Q: The target is a leucine-rich repeat domain-containing protein from Salmonella enterica: MFDLIKHLNENDIEHTVSDLGNITVTGNLDLRHVSGVDALPDNLTVVGALNLSYTSITNLPDNLTFSSLDLRDTSITNLPDNLTVGEVVFLSRSSTITIPDNFSGTTVFLDA

The starting binder is this nanobody, numbered sequentially: QVQLQESGGGSVQAGGSLRLSCVASGSISRIYQMDWYRQAPGKQRELVAGITRRGRTLYGDFVKGRFTISRDNAKNTVYLQMDSLKPEDTAVYYCAAVVIGEGRPLRPYWGHGTQVTVSS

Computed backbone of the complex, before any changes:
């Protein structure tokens, strides 16, 4: 299972951890080239851009917050209905991902 | 750092045609893809058409061959030719540019939109 805290510490990625153990990454979080990214913790906040493209992740965590999210070339099939979206989710043109009715962001399709 | 200006919107009878234009200016060398989106009142913004720098196109499912996206690289302009217009096509149409930089996140830029109204 992917250890996000270990990754953040080893790469000097600025973050805070609340008393309840919730992680906030204060800038961008680029996981595209990171092996073994199969899950992320619930209640994760990424203030900037979260890049999950080309990862093995199959489910997004509950209560995920981000400005932008890159999901190109992942096995995600559904966006949870409890996302906090600042701007945009990027998807592959071929994506069949189910978008919830209450989705507040914009989806942008890219031809990889 | 990228500015987009749409033009060509207006009112037309059902079955008619319009041609939208979007001119990009500013830091345009890093634009990977330019798109048209639309938003009708009470609806989510949806993809109409997109074109990459290499000329690959994509279309929203509702287009069904009625619209054609094209580009003029010398003018930094993309066009949306809209034929066989229906009242359901009434919306504000937005130009978008997706910028890619080495080591930087993807970033969309949006125009201010141009109104298209199709009367029955």
């Amino acid at each position: 299972m992917f250890d996000l805290i270990k990754h953040l510490n080893e790469n000097d990625i600025e973050h805070t951890v609340s008393d309840l153990g919730n992680i906030t990454v204060t800038g961008n979080l680029d996981l595209r080239h990171v092996s073994g990214v199969d899950a992320l913790p619930d209640n994760l906040t990424v203030v900037g851009a979260l890049n999950l493209s080309y990862t093995s992740i199959t489910n997004l965590p509950d209560n995920l917050t981000f400005s932008s999210l890159d999901l190109r070339d992942t096995s995600i099939t559904n966006l949870p209905d409890n996302l906090t979206v600042g701007e945009v989710v990027f998807l592959s043109r071929s994506s069949t991902i189910t978008i919830p009715d209450n989705f507040s962001g914009t989806t942008v399709f890219l031809d990889a | 750092q990228v500015q987009l200006q749409e033009s060509g919107g207006g009112s037309v009878q059902a079955g008619g045609s319009l041609r939208l234009s979007c001119v990009a200016s500013g830091s345009i060398s890093r634009i990977y893809q330019m798109d048209w989106y639309r938003q009708a009142p009470g609806k989510q913004r949806e993809l109409v058409a997109g074109i990459t720098r290499r000329g690959r196109t994509l279309y929203g499912d509702f287009v069904k061959g009625r619209f054609t996206i094209s580009r003029d690289n010398a003018k930094n302009t993309v066009y949306l030719q809209m034929d066989s217009l229906k009242p359901e096509d009434t919306a504000v149409y937005y130009c978008a540019a997706v910028v890619i930089g080495e080591g930087r996140p993807l970033r969309p830029y949006w125009g201010h939109g141009t109104q298209v109204t199709v009367s029955s």

A: Every structure and outcome here is a computed prediction, not a laboratory measurement.

Q: Quick sanity check on p.Pro108Leu: gain, loss, or wash?

A: A large predicted gain, making it the running best. In CDR3, proline lies against the target's Glu87, Val88 and Phe90. Leucine keeps Val88 and reaches Val108 instead, probably suiting these two hydrophobic strand residues better.

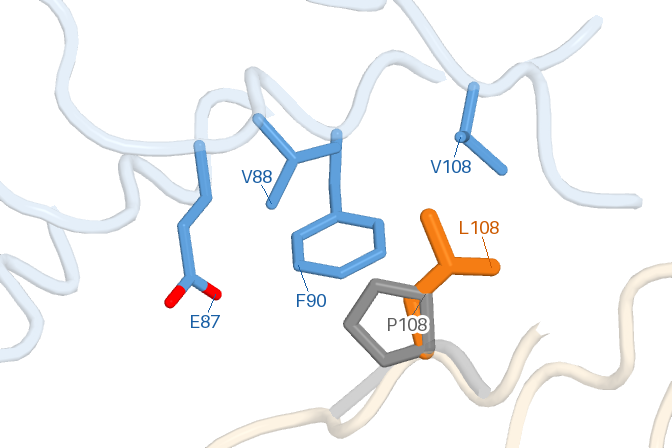
p.Pro108Leu beside target Glu87, Val88, Phe90 and Val108, with the old side chain gray, the new orange and target residues blue. These views use one predicted model apiece and draw its polar contacts as dashes; a bond that most other predictions lack is treated as absent in the text.

Q: Indicate whether p.Arg56His raises, lowers, or preserves binding.

A: It preserves predicted binding, so the running best stands. This CDR2 residue trades a salt bridge with the target's Asp111 for a hydrogen bond to it, apparently an adequate substitute.

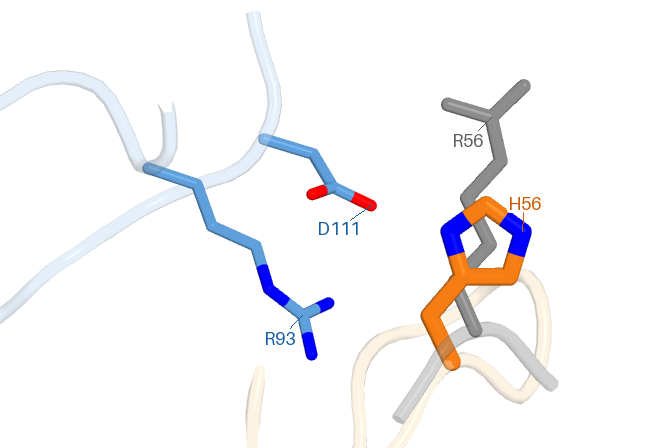
p.Arg56His with target Arg93 and Asp111.

Q: Can you tell me whether p.Thr52Arg damages the interface?

A: Yes, predicted binding suffers. Threonine in CDR2 only grazes the target's Asp111, while arginine rests against it and hydrogen-bonds to the Phe109 backbone. But binder Tyr37, Thr57 and Trp110 lose contacts with target Thr107, Arg93 and Thr106, respectively, suggesting that the extra bulk disturbs the fit.

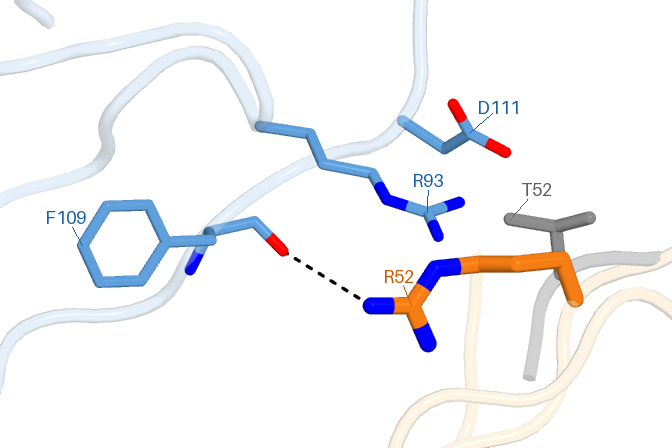
p.Thr52Arg with target Arg93, Phe109 and Asp111.

Q: Would the p.Thr57Trp mutant be a stronger or a weaker candidate?

A: Neither; it is modelled as equivalent and is not kept. Both residues hydrogen-bond to the target's Arg93 through their own backbone, which may explain why this CDR2 side chain matters little.

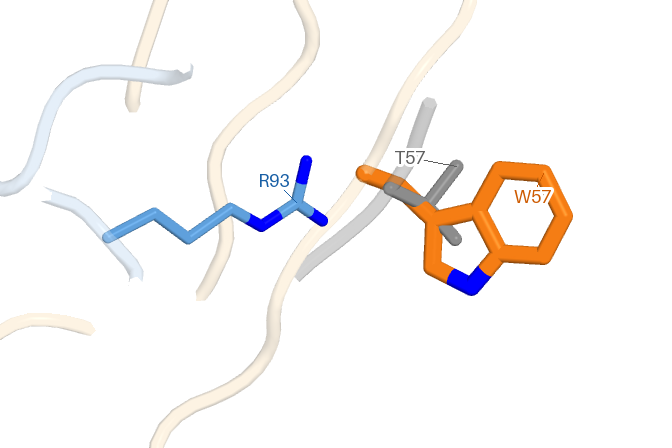
p.Thr57Trp with target Arg93.

Q: What happens to affinity with p.Leu108Tyr?

A: Predicted affinity falls sharply. Leucine sits against the target's Val88 and Val108, whereas the mutant cannot be placed reliably. A larger ring with a polar tip may fit that patch poorly.

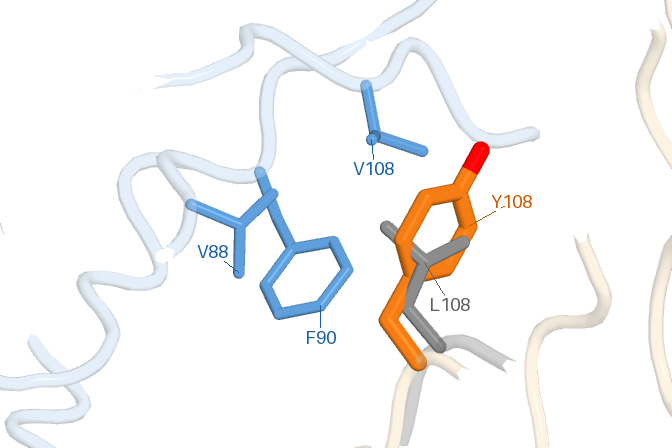
p.Leu108Tyr with target Val88, Phe90 and Val108.

Q: And p.Gln33Glu: gain, loss, or wash?

A: A predicted loss. Glutamine in CDR1 hydrogen-bonds to the target's Phe109 backbone and touches Leu110. Glutamate exchanges both for a salt bridge with Arg93. Binder Tyr37 and Thr57 also lose their hydrogen bonds, and Leu108 leaves target Val108. The charge pair seemingly cannot replace an amide that can donate a hydrogen bond.

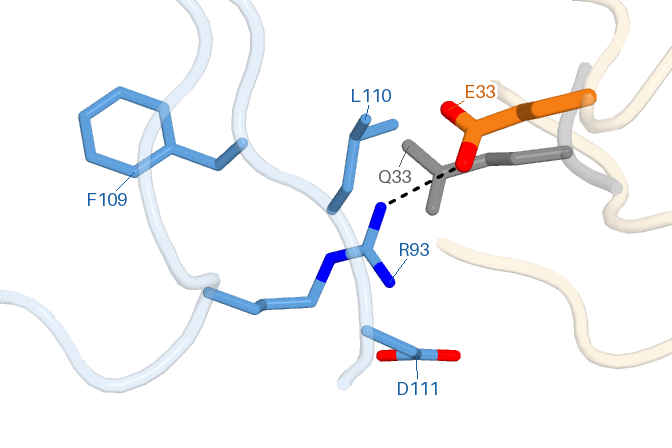
p.Gln33Glu with target Arg93, Phe109, Leu110 and Asp111.

Q: Does p.Leu106Gly raise, lower, or preserve binding?

A: It preserves binding in the prediction, and is not adopted. Leucine in CDR3 leans on the target's Phe90; glycine merely brushes Phe90 and Ser68. Neighbors may compensate, as binder Ile100 now meets target Phe90 and Leu110, and binder Val98 meets target Val108.

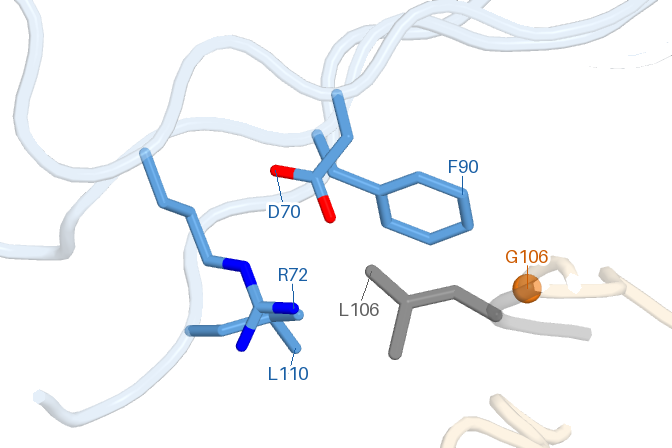
p.Leu106Gly with target Asp70, Arg72, Phe90 and Leu110.

Q: Does p.Tyr32Lys damage the interface?

A: No, predicted binding benefits, and this becomes the running best. Tyrosine in CDR1 touches the target's Asp111 and hydrogen-bonds to its backbone. Lysine gives that up and sits near the target's similarly charged Arg72, so these contacts do not explain the gain.

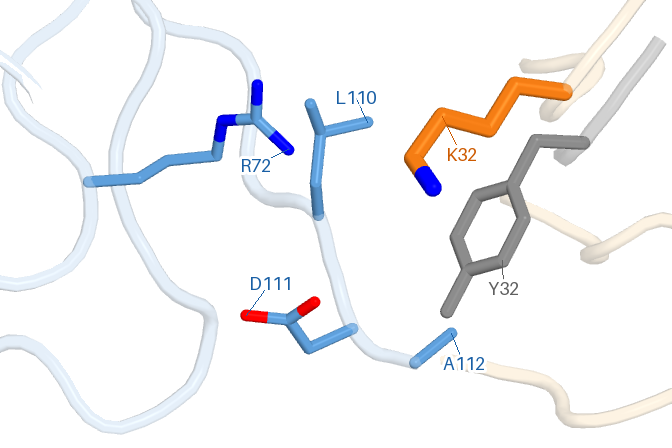
p.Tyr32Lys with target Arg72, Leu110, Asp111 and Ala112.

Q: Is p.Arg56Tyr + p.Leu58Glu + p.Leu106Ser a stronger or a weaker candidate?

A: Far weaker, by prediction, with no dependable binding arrangement. In the running best, binder Arg56 lies near the target's likewise positive Arg93, Leu58 rests against that arginine, and Leu106 covers target Phe90. Replacing both leucines with polar residues may cost packing, but no single mutation can be blamed.

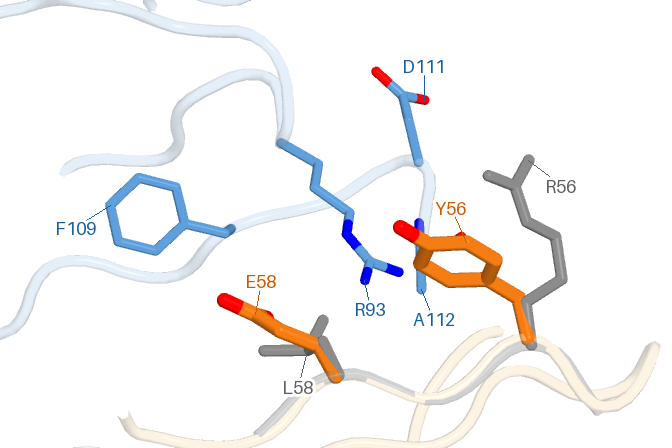
p.Arg56Tyr and p.Leu58Glu, laid onto the earlier pose, with target Arg93, Phe109, Asp111 and Ala112.

Q: What does p.Arg56Met do to affinity?

A: Computed affinity drops steeply. The positive charge beside the target's Arg93 goes, but the binder shifts position and methionine ends up against target Glu87. Binder Arg104 also moves away from target Arg32. Removing charge repulsion is apparently not enough.

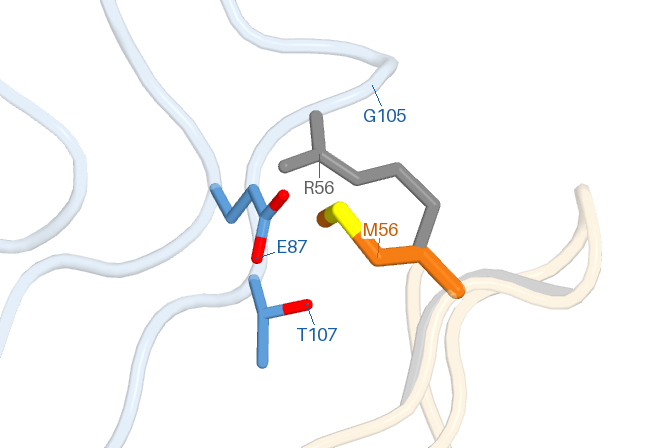
p.Arg56Met, with the old binder laid onto the new pose, near target Glu87, Gly105 and Thr107.

Q: Quick check on p.Thr52Ser + p.Arg56Gly + p.Ile100Thr: gain, loss, or wash?

A: A predicted gain, and all three carry forward into the running best. Serine hydrogen-bonds to the target's Asp111, where threonine had no stable contact. Gly56 replaces the repulsion from target Arg93 with a backbone hydrogen bond, while binder Thr57 loses its own. Position 100 in CDR3 has no lasting contact either way.

Binder Gln33 also gains a hydrogen bond to Arg93, Pro105 settles against target Ala49, and Arg104 leaves target Arg32. Smaller CDR2 residues may allow a closer fit, though the credit cannot be divided.

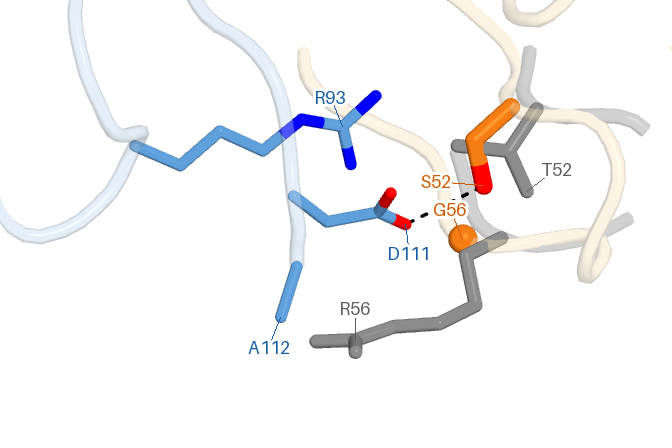
p.Arg56Gly and p.Thr52Ser with target Arg93, Asp111 and Ala112.

Q: On this background, does p.Leu108Tyr raise, lower, or preserve binding?

A: It greatly lowers predicted binding. Tyrosine touches the target's Val88 and Val108 just as leucine does, so the contacts offer no explanation. A poorer fit in shape remains plausible.

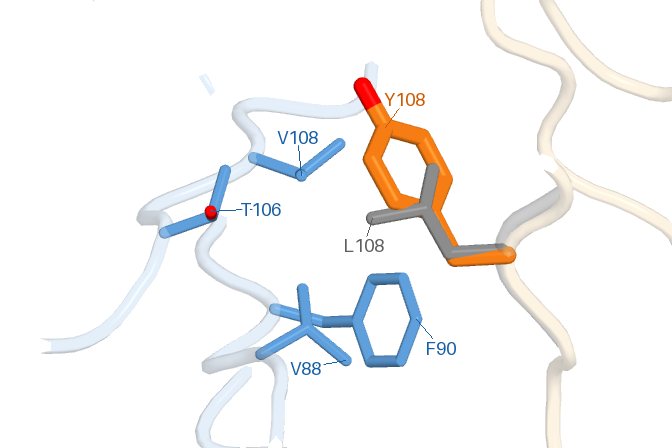
p.Leu108Tyr with target Val88, Phe90, Thr106 and Val108.

Q: Would p.Pro105Leu harm the interface?

A: No, binding is expected to hold, and the running best is unchanged. Proline in CDR3 touches the target's Ala49, and leucine adds Asn28, Asp30 and Asn51, polar partners that probably offer it little. Meanwhile, binder Lys32 loses contact with target Leu110, and binder Arg104 nears target Arg32.

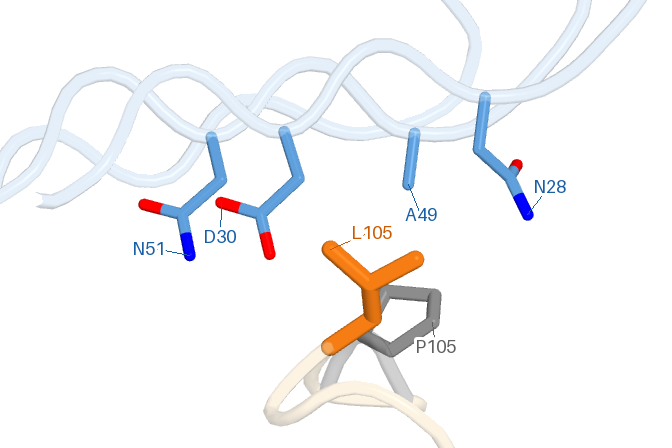
p.Pro105Leu with target Asn28, Asp30, Ala49 and Asn51.

Q: Would p.Gly56Lys + p.Leu58Asp + p.Val98His be stronger or weaker?

A: Much weaker in the prediction, which finds no trustworthy placement. Beforehand, Gly56 and Leu58 engage the target's Arg93, and Val98 in CDR3 nestles against target Phe90 and Leu110. A positive charge returning near Arg93, or the loss of either hydrophobic residue, could contribute.

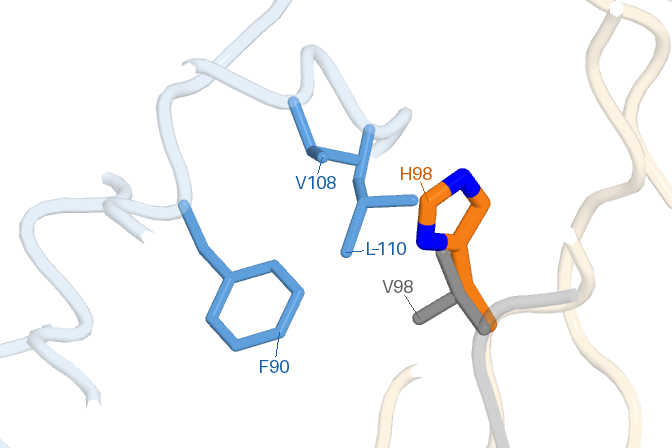
p.Val98His with target Phe90, Val108 and Leu110.

Q: What happens to affinity with p.Ser52Val + p.Leu58Thr + p.Leu108Asp?

A: Predicted affinity falls heavily, and the binder's position is uncertain. The original residues contact the target's Asp111, Arg93 and the Val88 and Val108 pair, respectively. Charged aspartate looks ill suited to those valines, but its effect is not isolated.

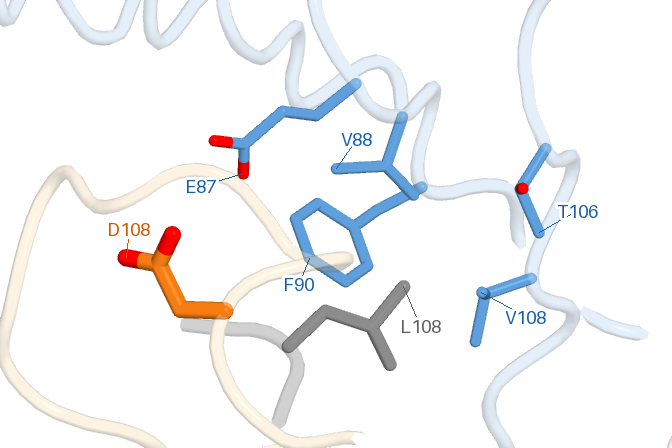
p.Leu108Asp, laid onto the earlier pose, with target Glu87, Val88, Phe90, Thr106 and Val108.

Q: And p.Ser52Val alone: gain, loss, or wash?

A: A large predicted loss, again without a reliable pose, so this mutation suffices to do such harm. Valine lacks the hydroxyl that bonds to the target's Asp111. Similarly sized threonine is tolerated in earlier designs, which suggests that polarity matters here.

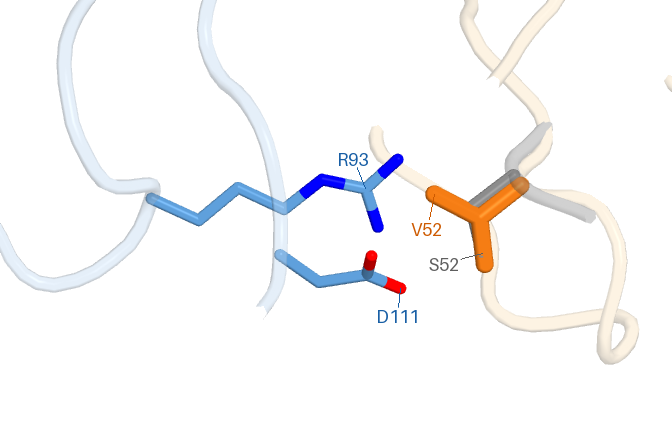
p.Ser52Val, laid onto the earlier pose, with target Arg93 and Asp111.

Q: Indicate whether p.Gly56Tyr + p.Pro105Gly + p.Leu106Lys raises, lowers, or preserves binding.

A: It lowers predicted binding severely, leaving no convincing arrangement. The replaced residues engage the target's Arg93, Ala49 and Phe90, respectively. Crowding in CDR2, a looser CDR3 or a charge beside Phe90 might each be responsible.

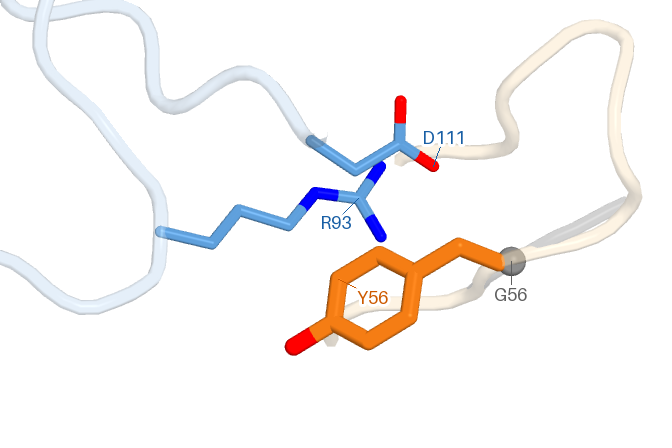
p.Gly56Tyr, laid onto the earlier pose, with target Arg93 and Asp111.

Q: Can you tell me whether p.Arg54Gln + p.Gly56Phe + p.Arg107Tyr damages the interface?

A: Yes, predicted binding suffers badly. Position 54 in CDR2 goes from skimming the target's Ala112 to skimming Asp111, and position 107 in CDR3 only grazes Phe90 either way. Phe56 loses glycine's hydrogen bond and hardly reaches Arg93 or Asp111. Binder Thr57 regains its bond to Arg93, but Ser52 loses Asp111. The bulky ring is a suspect, though not tested alone.

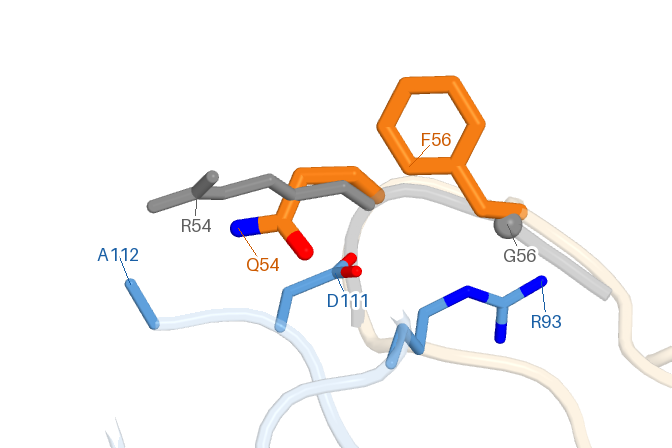
p.Gly56Phe and p.Arg54Gln with target Arg93, Asp111 and Ala112.

Q: Which design is best overall?

A: The one carrying p.Tyr32Lys + p.Thr52Ser + p.Arg56Gly + p.Ile100Thr + p.Pro108Leu, predicted to bind far better than the start, with a confidently modelled interface.

Its sequence is: QVQLQESGGGSVQAGGSLRLSCVASGSISRIKQMDWYRQAPGKQRELVAGISRRGGTLYGDFVKGRFTISRDNAKNTVYLQMDSLKPEDTAVYYCAAVVTGEGRPLRLYWGHGTQVTVSS

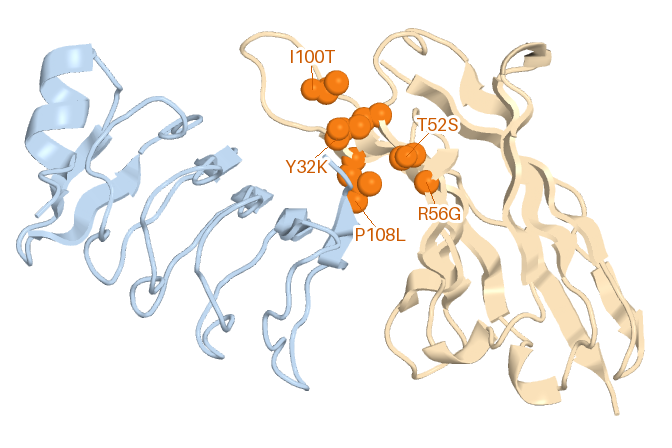
The final complex, target pale blue and binder pale orange, with side chains that differ from the start as orange spheres.

Q: What does this target want from a binder?

A: The predictions favor aliphatic side chains over its hydrophobic strands: binder Leu108 against target Val88 and Val108, and Val98 against Phe90 and Leu110. Positions 105 and 106 are more forgiving.

Around target Arg93 and Asp111, they favor hydrogen bonds from a compact CDR2, with Ser52 and Gly56 as a pair and Leu58 alongside. In CDR1, they prefer neutral Gln33 and, for unclear reasons, Lys32. Framework Tyr37, Gln44 and Trp110 hold target Thr107, Phe103 and Thr106 in the final model.

They disfavor tyrosine at 108, glutamate at 33, arginine or valine at 52, and methionine at 56. Lysine, tyrosine and phenylalanine at 56 also look risky, though they appear only in combinations.